User: The target is an AsnC/Lrp ligand-binding domain protein, a transcription regulator from a Candidatus Lokiarchaeota archaeon.

Target sequence: MTVKALIFCKIFHSSTKRVVEQFNQISEIRKVFSLTGDYDILCEVQVENTEMLYKVFSEKIDPIEGIAKTNTHVIMKSWEK

Starting nanobody: QLQLVESGGGLVQAGGSLRLSCTASGFRRRQGWFRQGPGKEREFVASITSKGGRRYYADSVKGRFTISRDNAKNTLYLQMNSLKSEDTAVYYCATRRRHDSDLGGFTNEYYWGKGTRVTVSS

Here is the predicted structure of the unmutated complex.
Amino acid sequence: MTVKALIFCKIFHSSTKRVVEQFNQISEIRKVFSLTGDYDILCEVQVENTEMLYKVFSEKIDPIEGIAKTNTHVIMKSWEK
Amino acid sequence: QLQLVESGGGLVQAGGSLRLSCTASGFRRRQGWFRQGPGKEREFVASITSKGGRRYYADSVKGRFTISRDNAKNTLYLQMNSLKSEDTAVYYCATRRRHDSDLGGFTNEYYWGKGTRVTVSS
Repeated sequence: MTVKALIFCKIFHSSTKRVVEQFNQISEIRKVFSLTGDYDILCEVQVENTEMLYKVFSEKIDPIEGIAKTNTHVIMKSWEK
Repeated sequence: QLQLVESGGGLVQAGGSLRLSCTASGFRRRQGWFRQGPGKEREFVASITSKGGRRYYADSVKGRFTISRDNAKNTLYLQMNSLKSEDTAVYYCATRRRHDSDLGGFTNEYYWGKGTRVTVSS
């Protein structure tokens, strides 16, 4: 029915607050996490299909200043308790 | 094939000005300037959209720096006025690119030039 994806974001210093505030304005971003390790922020995204994933990314996420790098993984399968 | 070449760096007295240039082959999309001071991480300075309509600046440089682009020459500029000692850094020209994977995933990251050094003395 829908596609879920994980977007790992590395954020330049001093930009995290502004970037997270903009993520919170994007309805397709369902969850935002602060991480330890090589990435700073993780976004869980839900869209109708992969074409919409690219569109949301290119139109709403990529224009945000302060993001150094993103790595997007499409969720193929999940297991829950 | 993307190549980014910066020029125009140098030594300048506080209060002075410098103009940086960046020539790119085959670049597209969004371009910008970043800088890295001694012992610091690379930080955003300014960006301009590919259509040349919107310009964005870090708060620390707003009102002092101006980004511009000459599309005919494939050249990006950074005019730096009222320079301060804290502006001392290596300045990098950058553009953002996407790389797709086999399973619908993708990365999006900046590609960088080698940088040009700016030193602001008191």

Where does the nanobody sit?

Model: Across a helix, a strand and nearby loops. Binder F106 lies against target L53, Y54 and F57 on the helix, while binder F106 and N108 pair backbones with target T72 and T70 on the strand. Binder arginines meet target D62 and E65, and aromatic residues gather around target F12.

Numbering is sequential along each chain, without an antibody scheme. Every structure and outcome here is computed rather than measured.

User: Choose one label for R98V, L103F and Y110V together: beneficial, detrimental or neutral.

Model: Strongly detrimental, by prediction. No reliable bound arrangement emerges, so new contacts cannot be read. Valine removes the ring that binder Y110 rests on target F12, a plausible cost, though the substitutions cannot be separated. The starting design remains the parent, the best so far and the basis for new mutants.

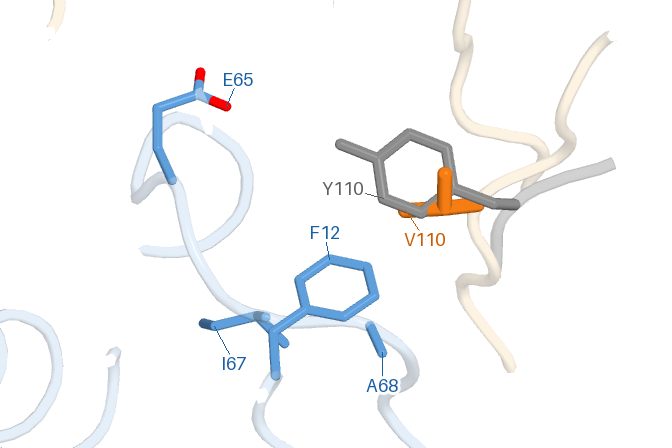
Binder Y110V near target F12 and E65, with the old side chain gray, the new one orange and target residues blue. Each close-up shows one of several predicted models, with close polar atoms joined by dashes; some don't hold up in repeat predictions, and the text doesn't count them.

User: If R29Y, G104L and G105H were made, would binding suffer?

Model: Yes, predicted binding would suffer. Binder L104 gains backbone pairing with target V74, and H105 reaches target N71 and H73. However, binder R30, S47 and Y56 lose their interactions with target E65, which may outweigh those gains.

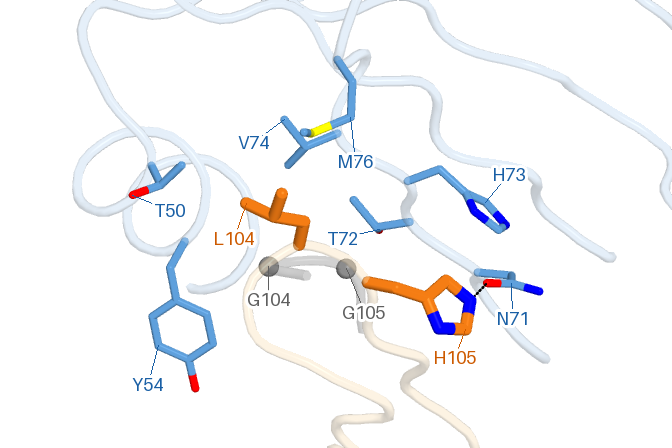
Binder G104L and G105H near target N71, H73 and V74.

User: Are G104L, T107R and N108S likely to hurt the interaction?

Model: Yes, they are expected to hurt it. Binder R107 and S108 keep their predecessors' contacts, L104 only grazes the target strand, and R29 and R98 gain contacts on the target helix. These contacts do not explain the decline.

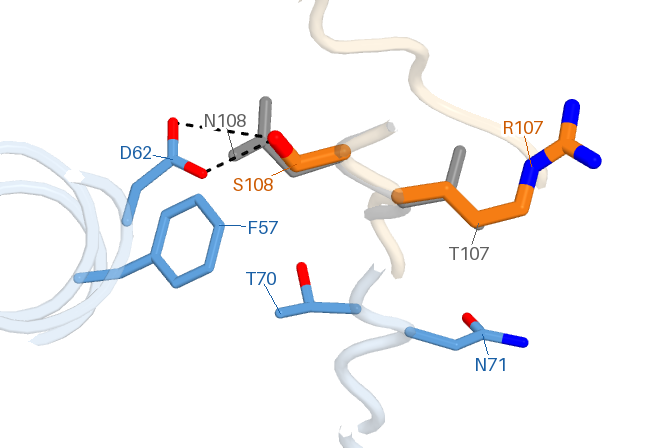
Binder N108S and T107R near target F57, D62, T70 and N71.

User: Weaker or stronger: the binder with G105A and F106I?

Model: Weaker, as modelled. Binder A105 reaches target H73, but I106 keeps only the backbone bond to target T72, giving up the helix. Binder N108 also loses its hydrogen bond to target D62. The shorter, branched isoleucine probably cannot fill the ring's space.

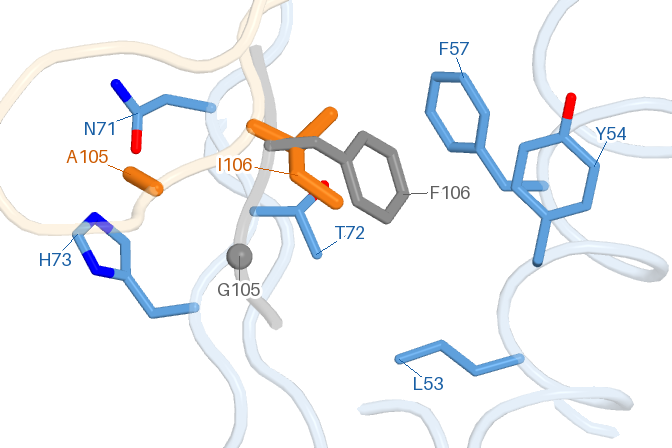
Binder F106I and G105A near target L53, Y54, F57 and H73.

User: Tell me what D100L, F106L and T107Q do to affinity.

Model: They lower predicted affinity, and the mutant has no dependable placement. In the parent, binder D100 skims target Y54 and T107 touches target N71. Losing the well-packed binder F106 ring is a reasonable suspect, but it is not isolated.

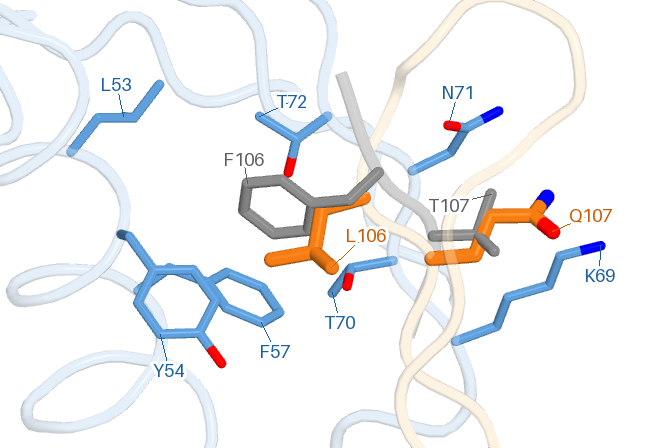
Binder F106L and T107Q near target Y54, F57 and N71.

User: How would you characterise the impact of R30S, Y56W and G104A on the bound state?

Model: The modelled bound state is greatly destabilised, leaving its geometry uncertain. Serine cannot reproduce binder R30's salt bridge to target E65, and tryptophan adds bulk where binder Y56 meets that same glutamate. Either could contribute.

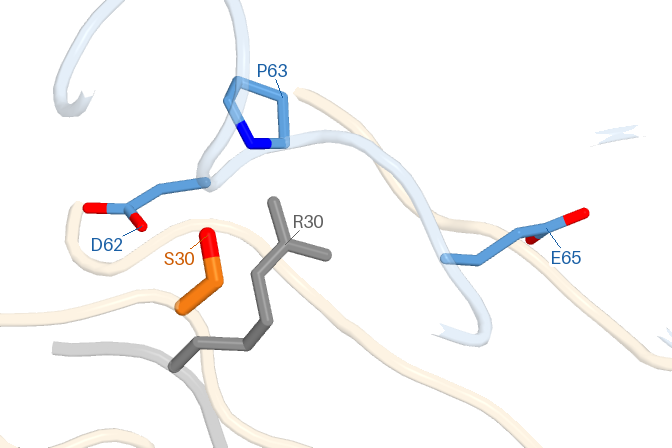
Binder R30S near target D62, P63 and E65.

User: Beneficial, detrimental or neutral: Y56F with R96Y?

Model: About neutral in the prediction, so the parent stays. Binder F56 leaves target E65, and Y96 loses arginine's bonds to target D62 and I67. Binder R29 forms a salt bridge with target D62 instead, perhaps compensating, although binder R30 loses its bridge to target E65.

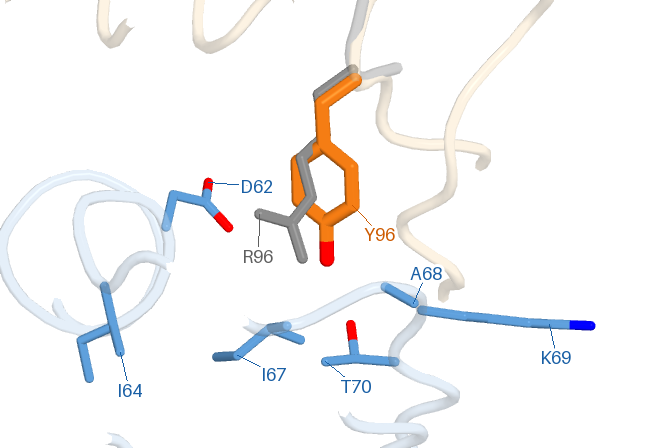
Binder R96Y near target D62, I67 and A68.

User: Would binding suffer with R29Y, R30K and N108S?

Model: No, predicted binding would improve, making this mutant the parent. Binder Y29 leans on target D62, where R29 had no lasting contact. Binder K30 keeps the salt bridge to target E65 and hydrogen-bonds to the target P63 backbone. Binder S108 preserves asparagine's contacts, and R98 gains target F57. Better engagement of the acidic loop may explain the gain.

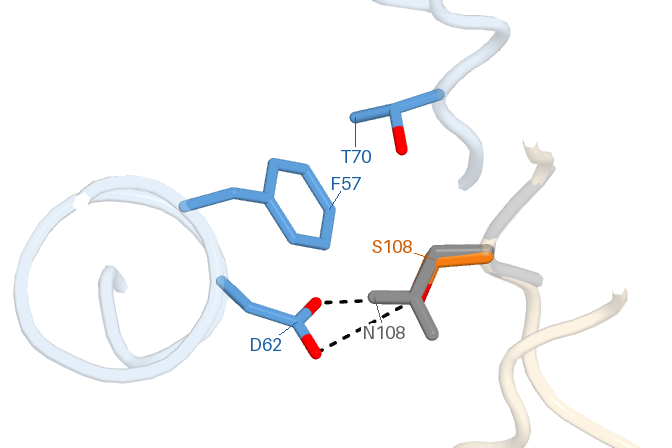
Binder N108S near target F57, D62 and T70.

User: Are R98L and G105E likely to hurt the interaction?

Model: No, it is predicted to stay about the same, and neither is carried forward. Binder L98 still touches target Y54 but loses arginine's polar bonds and its contact with target F57. Binder E105 meets target H73 and D100 hydrogen-bonds to target Y54, possibly balancing this.

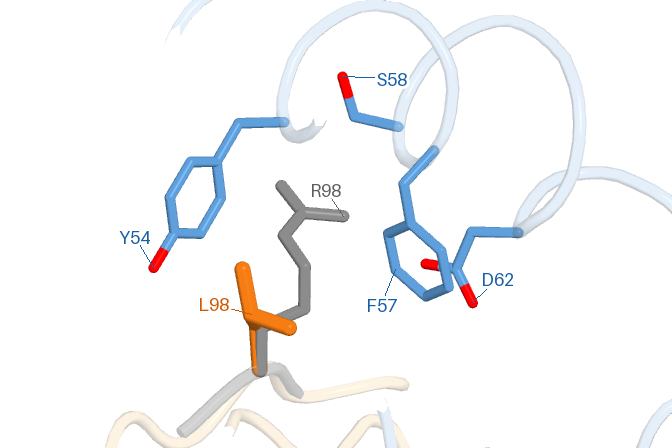
Binder R98L near target Y54, F57 and D62.

User: Weaker or stronger with G104V and F106Y?

Model: Weaker, by prediction. Binder V104 merely brushes target T72. Binder Y106 retains most of phenylalanine's contacts but loses target L53, suggesting that a hydroxyl fits this hydrophobic spot poorly.

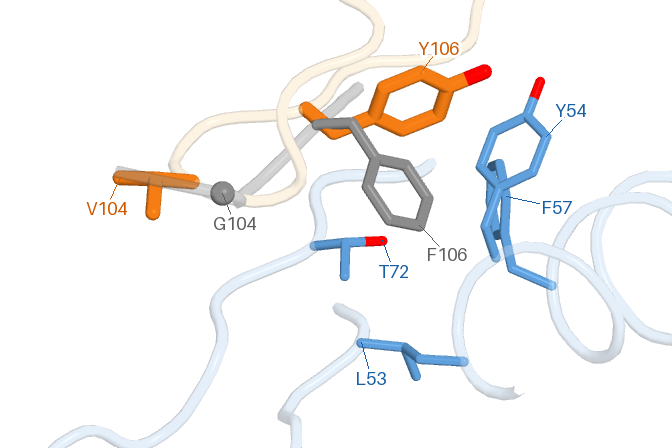
Binder F106Y and G104V near target L53, Y54, F57 and T72.

User: Tell me what R98I and T107R do to affinity.

Model: They raise computed affinity, and this mutant becomes the parent. Binder I98 gives up arginine's polar bonds but lies against both target Y54 and F57, whereas leucine reaches only the former. Binder R107 stays on target N71, and S108 bonds more extensively with target T70. Hydrophobic cover for both rings may help, though neither substitution is tested alone.

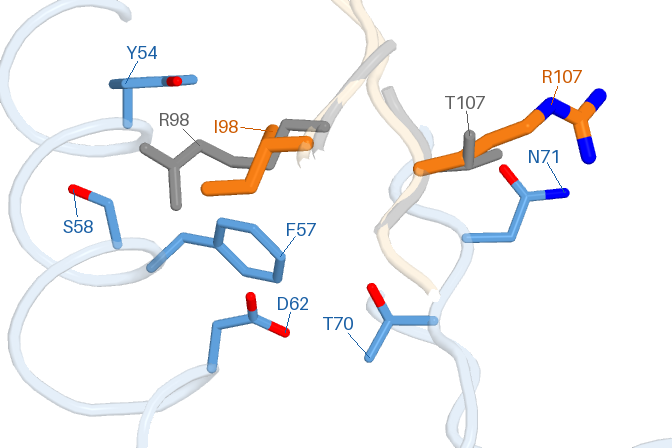
Binder R98I and T107R near target Y54, F57 and N71.

User: How do K30R, L103M and R107H affect the bound state?

Model: They are predicted to destabilise it. Binder R30 keeps lysine's bonds, M103 gains target M76, and H107 remains on target N71. Binder Y56 slips off target E65, but the contacts offer no clear explanation.

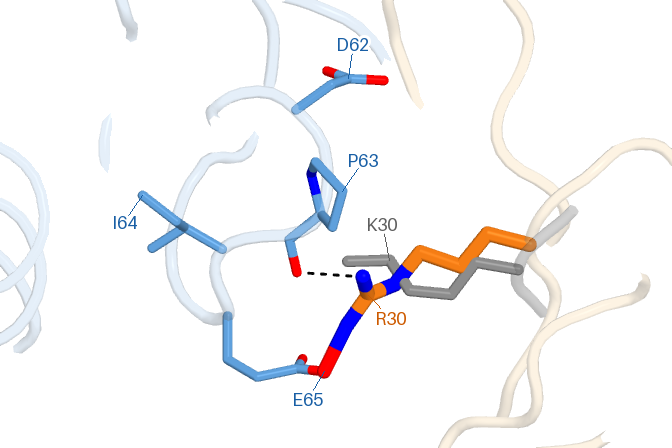
Binder K30R near target P63 and E65.

User: Choose a label for L103P, G104L and G105H: beneficial, detrimental or neutral.

Model: Strongly beneficial, as predicted, and this is the new parent. Where the glycines hardly reach the target, binder L104 rests on target V74 and pairs with its backbone, while H105 hydrogen-bonds to target N71 and lies against target H73. Binder D100 also engages target Y54.

The same glycine substitutions appear in the earlier losing mutant with R29Y, but here binder K30 and S47 keep hold of target E65. Binder P103 makes little contact and may shape the loop, though the changed parent could also account for the difference.

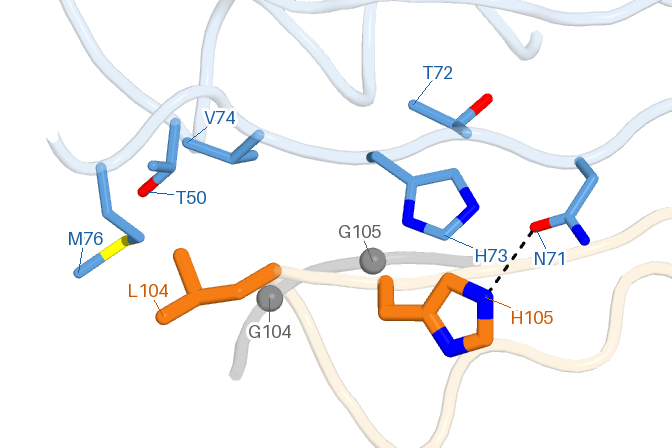
Binder G104L and G105H near target N71, H73 and V74.

User: If R96H and D100W were made, would binding suffer?

Model: Yes, modelled binding would suffer greatly. Binder H96 hydrogen-bonds to target D62 but loses the salt bridge and the bonds to the target I67 and A68 backbone. Binder W100 touches target Y54 without aspartate's hydrogen bond. Since R96Y is tolerated in an earlier mutant where R29 steps in, the charge may matter more now that binder position 29 is tyrosine.

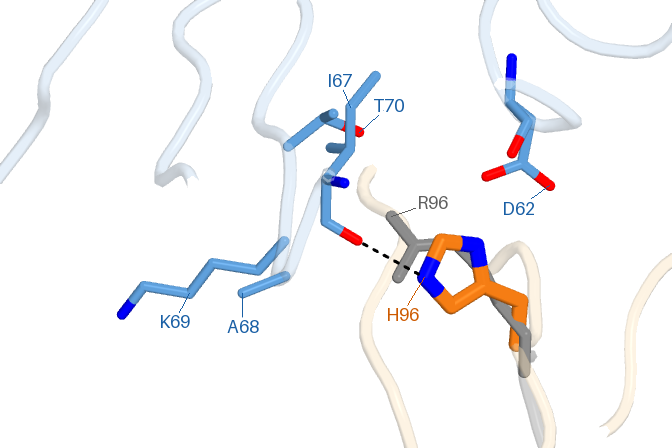
Binder R96H near target D62, I67 and A68.

User: Are D100E, F106I and Y110N likely to hurt the interaction?

Model: Yes, they are expected to hurt it badly. Binder E100 loses the hydrogen bond to target Y54, and I106 loses packing against target L53 and T72. Binder N110 scarcely reaches target F12 and no longer bonds to target E65. These losses probably add up.

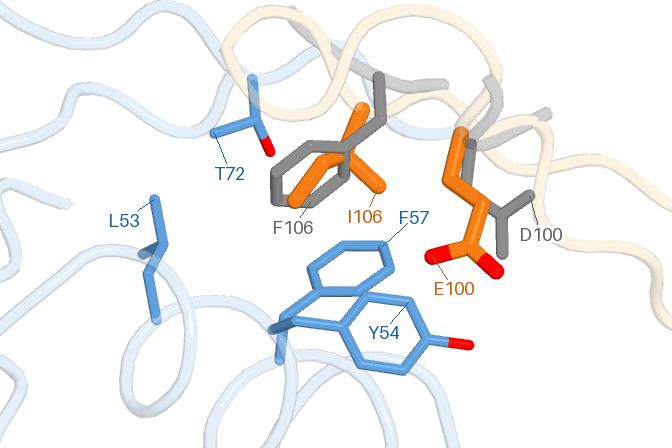
Binder F106I and D100E near target L53, Y54, F57 and T72.

User: Weaker or stronger: the binder with R96K, R107K and Y110F?

Model: Weaker in the prediction. Binder K96 keeps the salt bridge to target D62 but trades a backbone bond at target A68 for one at D62. Binder K107 stays on target N71. Binder F110 still covers target F12 but lacks the hydroxyl that bonds to target E65. Preserving charge and ring shape seems insufficient when hydrogen bonds change.

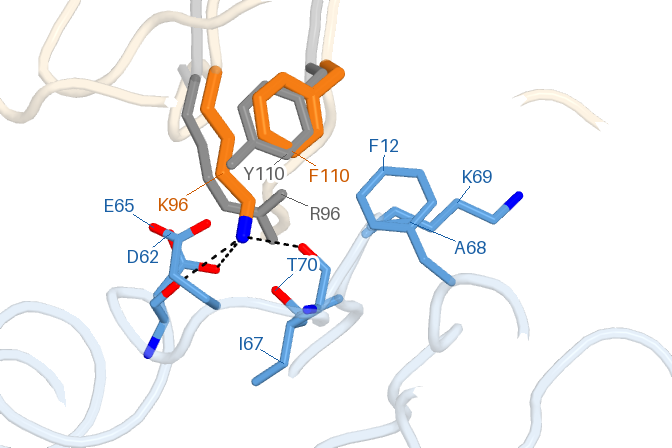
Binder R96K and Y110F near target F12, D62, E65 and A68.

User: Tell me what L104V, H105P and S108W do to affinity.

Model: They sharply lower predicted affinity, and no trustworthy complex emerges. In the parent, all these positions hold the target strand. Proline may distort the binder's paired backbone, and tryptophan may crowd the spot where serine bonds to target D62 and T70.

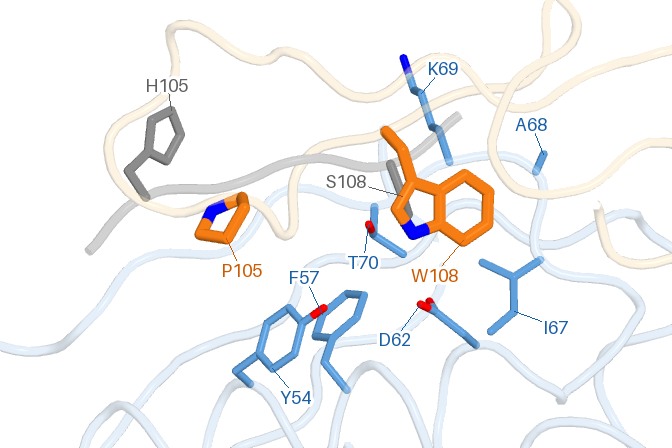
Binder S108W and H105P, shown with target F57, D62 and T70.

User: Which design is best overall?

Model: The one carrying R29Y, R30K, R98I, L103P, G104L, G105H, T107R and N108S. It is predicted to bind far better than the start, with a confidently modelled interface.

Final sequence: QLQLVESGGGLVQAGGSLRLSCTASGFRYKQGWFRQGPGKEREFVASITSKGGRRYYADSVKGRFTISRDNAKNTLYLQMNSLKSEDTAVYYCATRRIHDSDPLHFRSEYYWGKGTRVTVSS

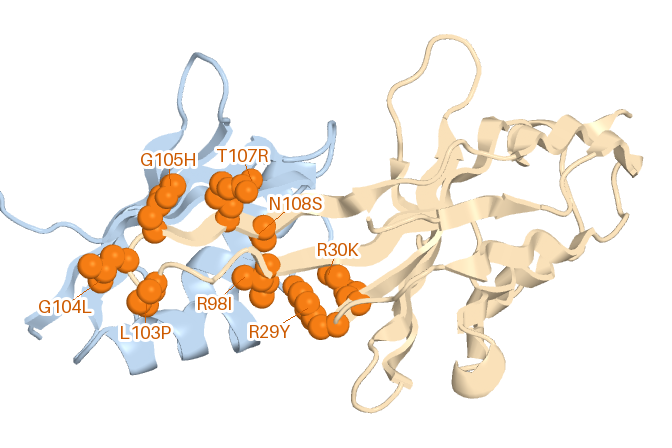
The whole final complex, with the target pale blue, the binder pale orange and side chains that differ from the start as orange spheres.

User: What does this target want from a binder?

Model: The predictions favor backbone pairing from binder 104, 106 and 108 to target V74, T72 and T70. The preferred binder loop has proline at 103, leucine at 104, histidine at 105 and a small polar residue at 108. Against the target helix, they favor binder F106, hydrophobic I98 and hydrogen-bonding D100.

Target E65 and D62 suit positive partners, binder K30 and R96, supported by S47 and Y29. Target F12 suits the rings of binder F34, Y110 and W112.

Because substitutions come in groups, individual preferences remain inferences. Still, the predictions argue against replacing binder F106 or Y110, putting bulk at 108 alongside proline at 105, or leaving the target's acidic loop without positive partners.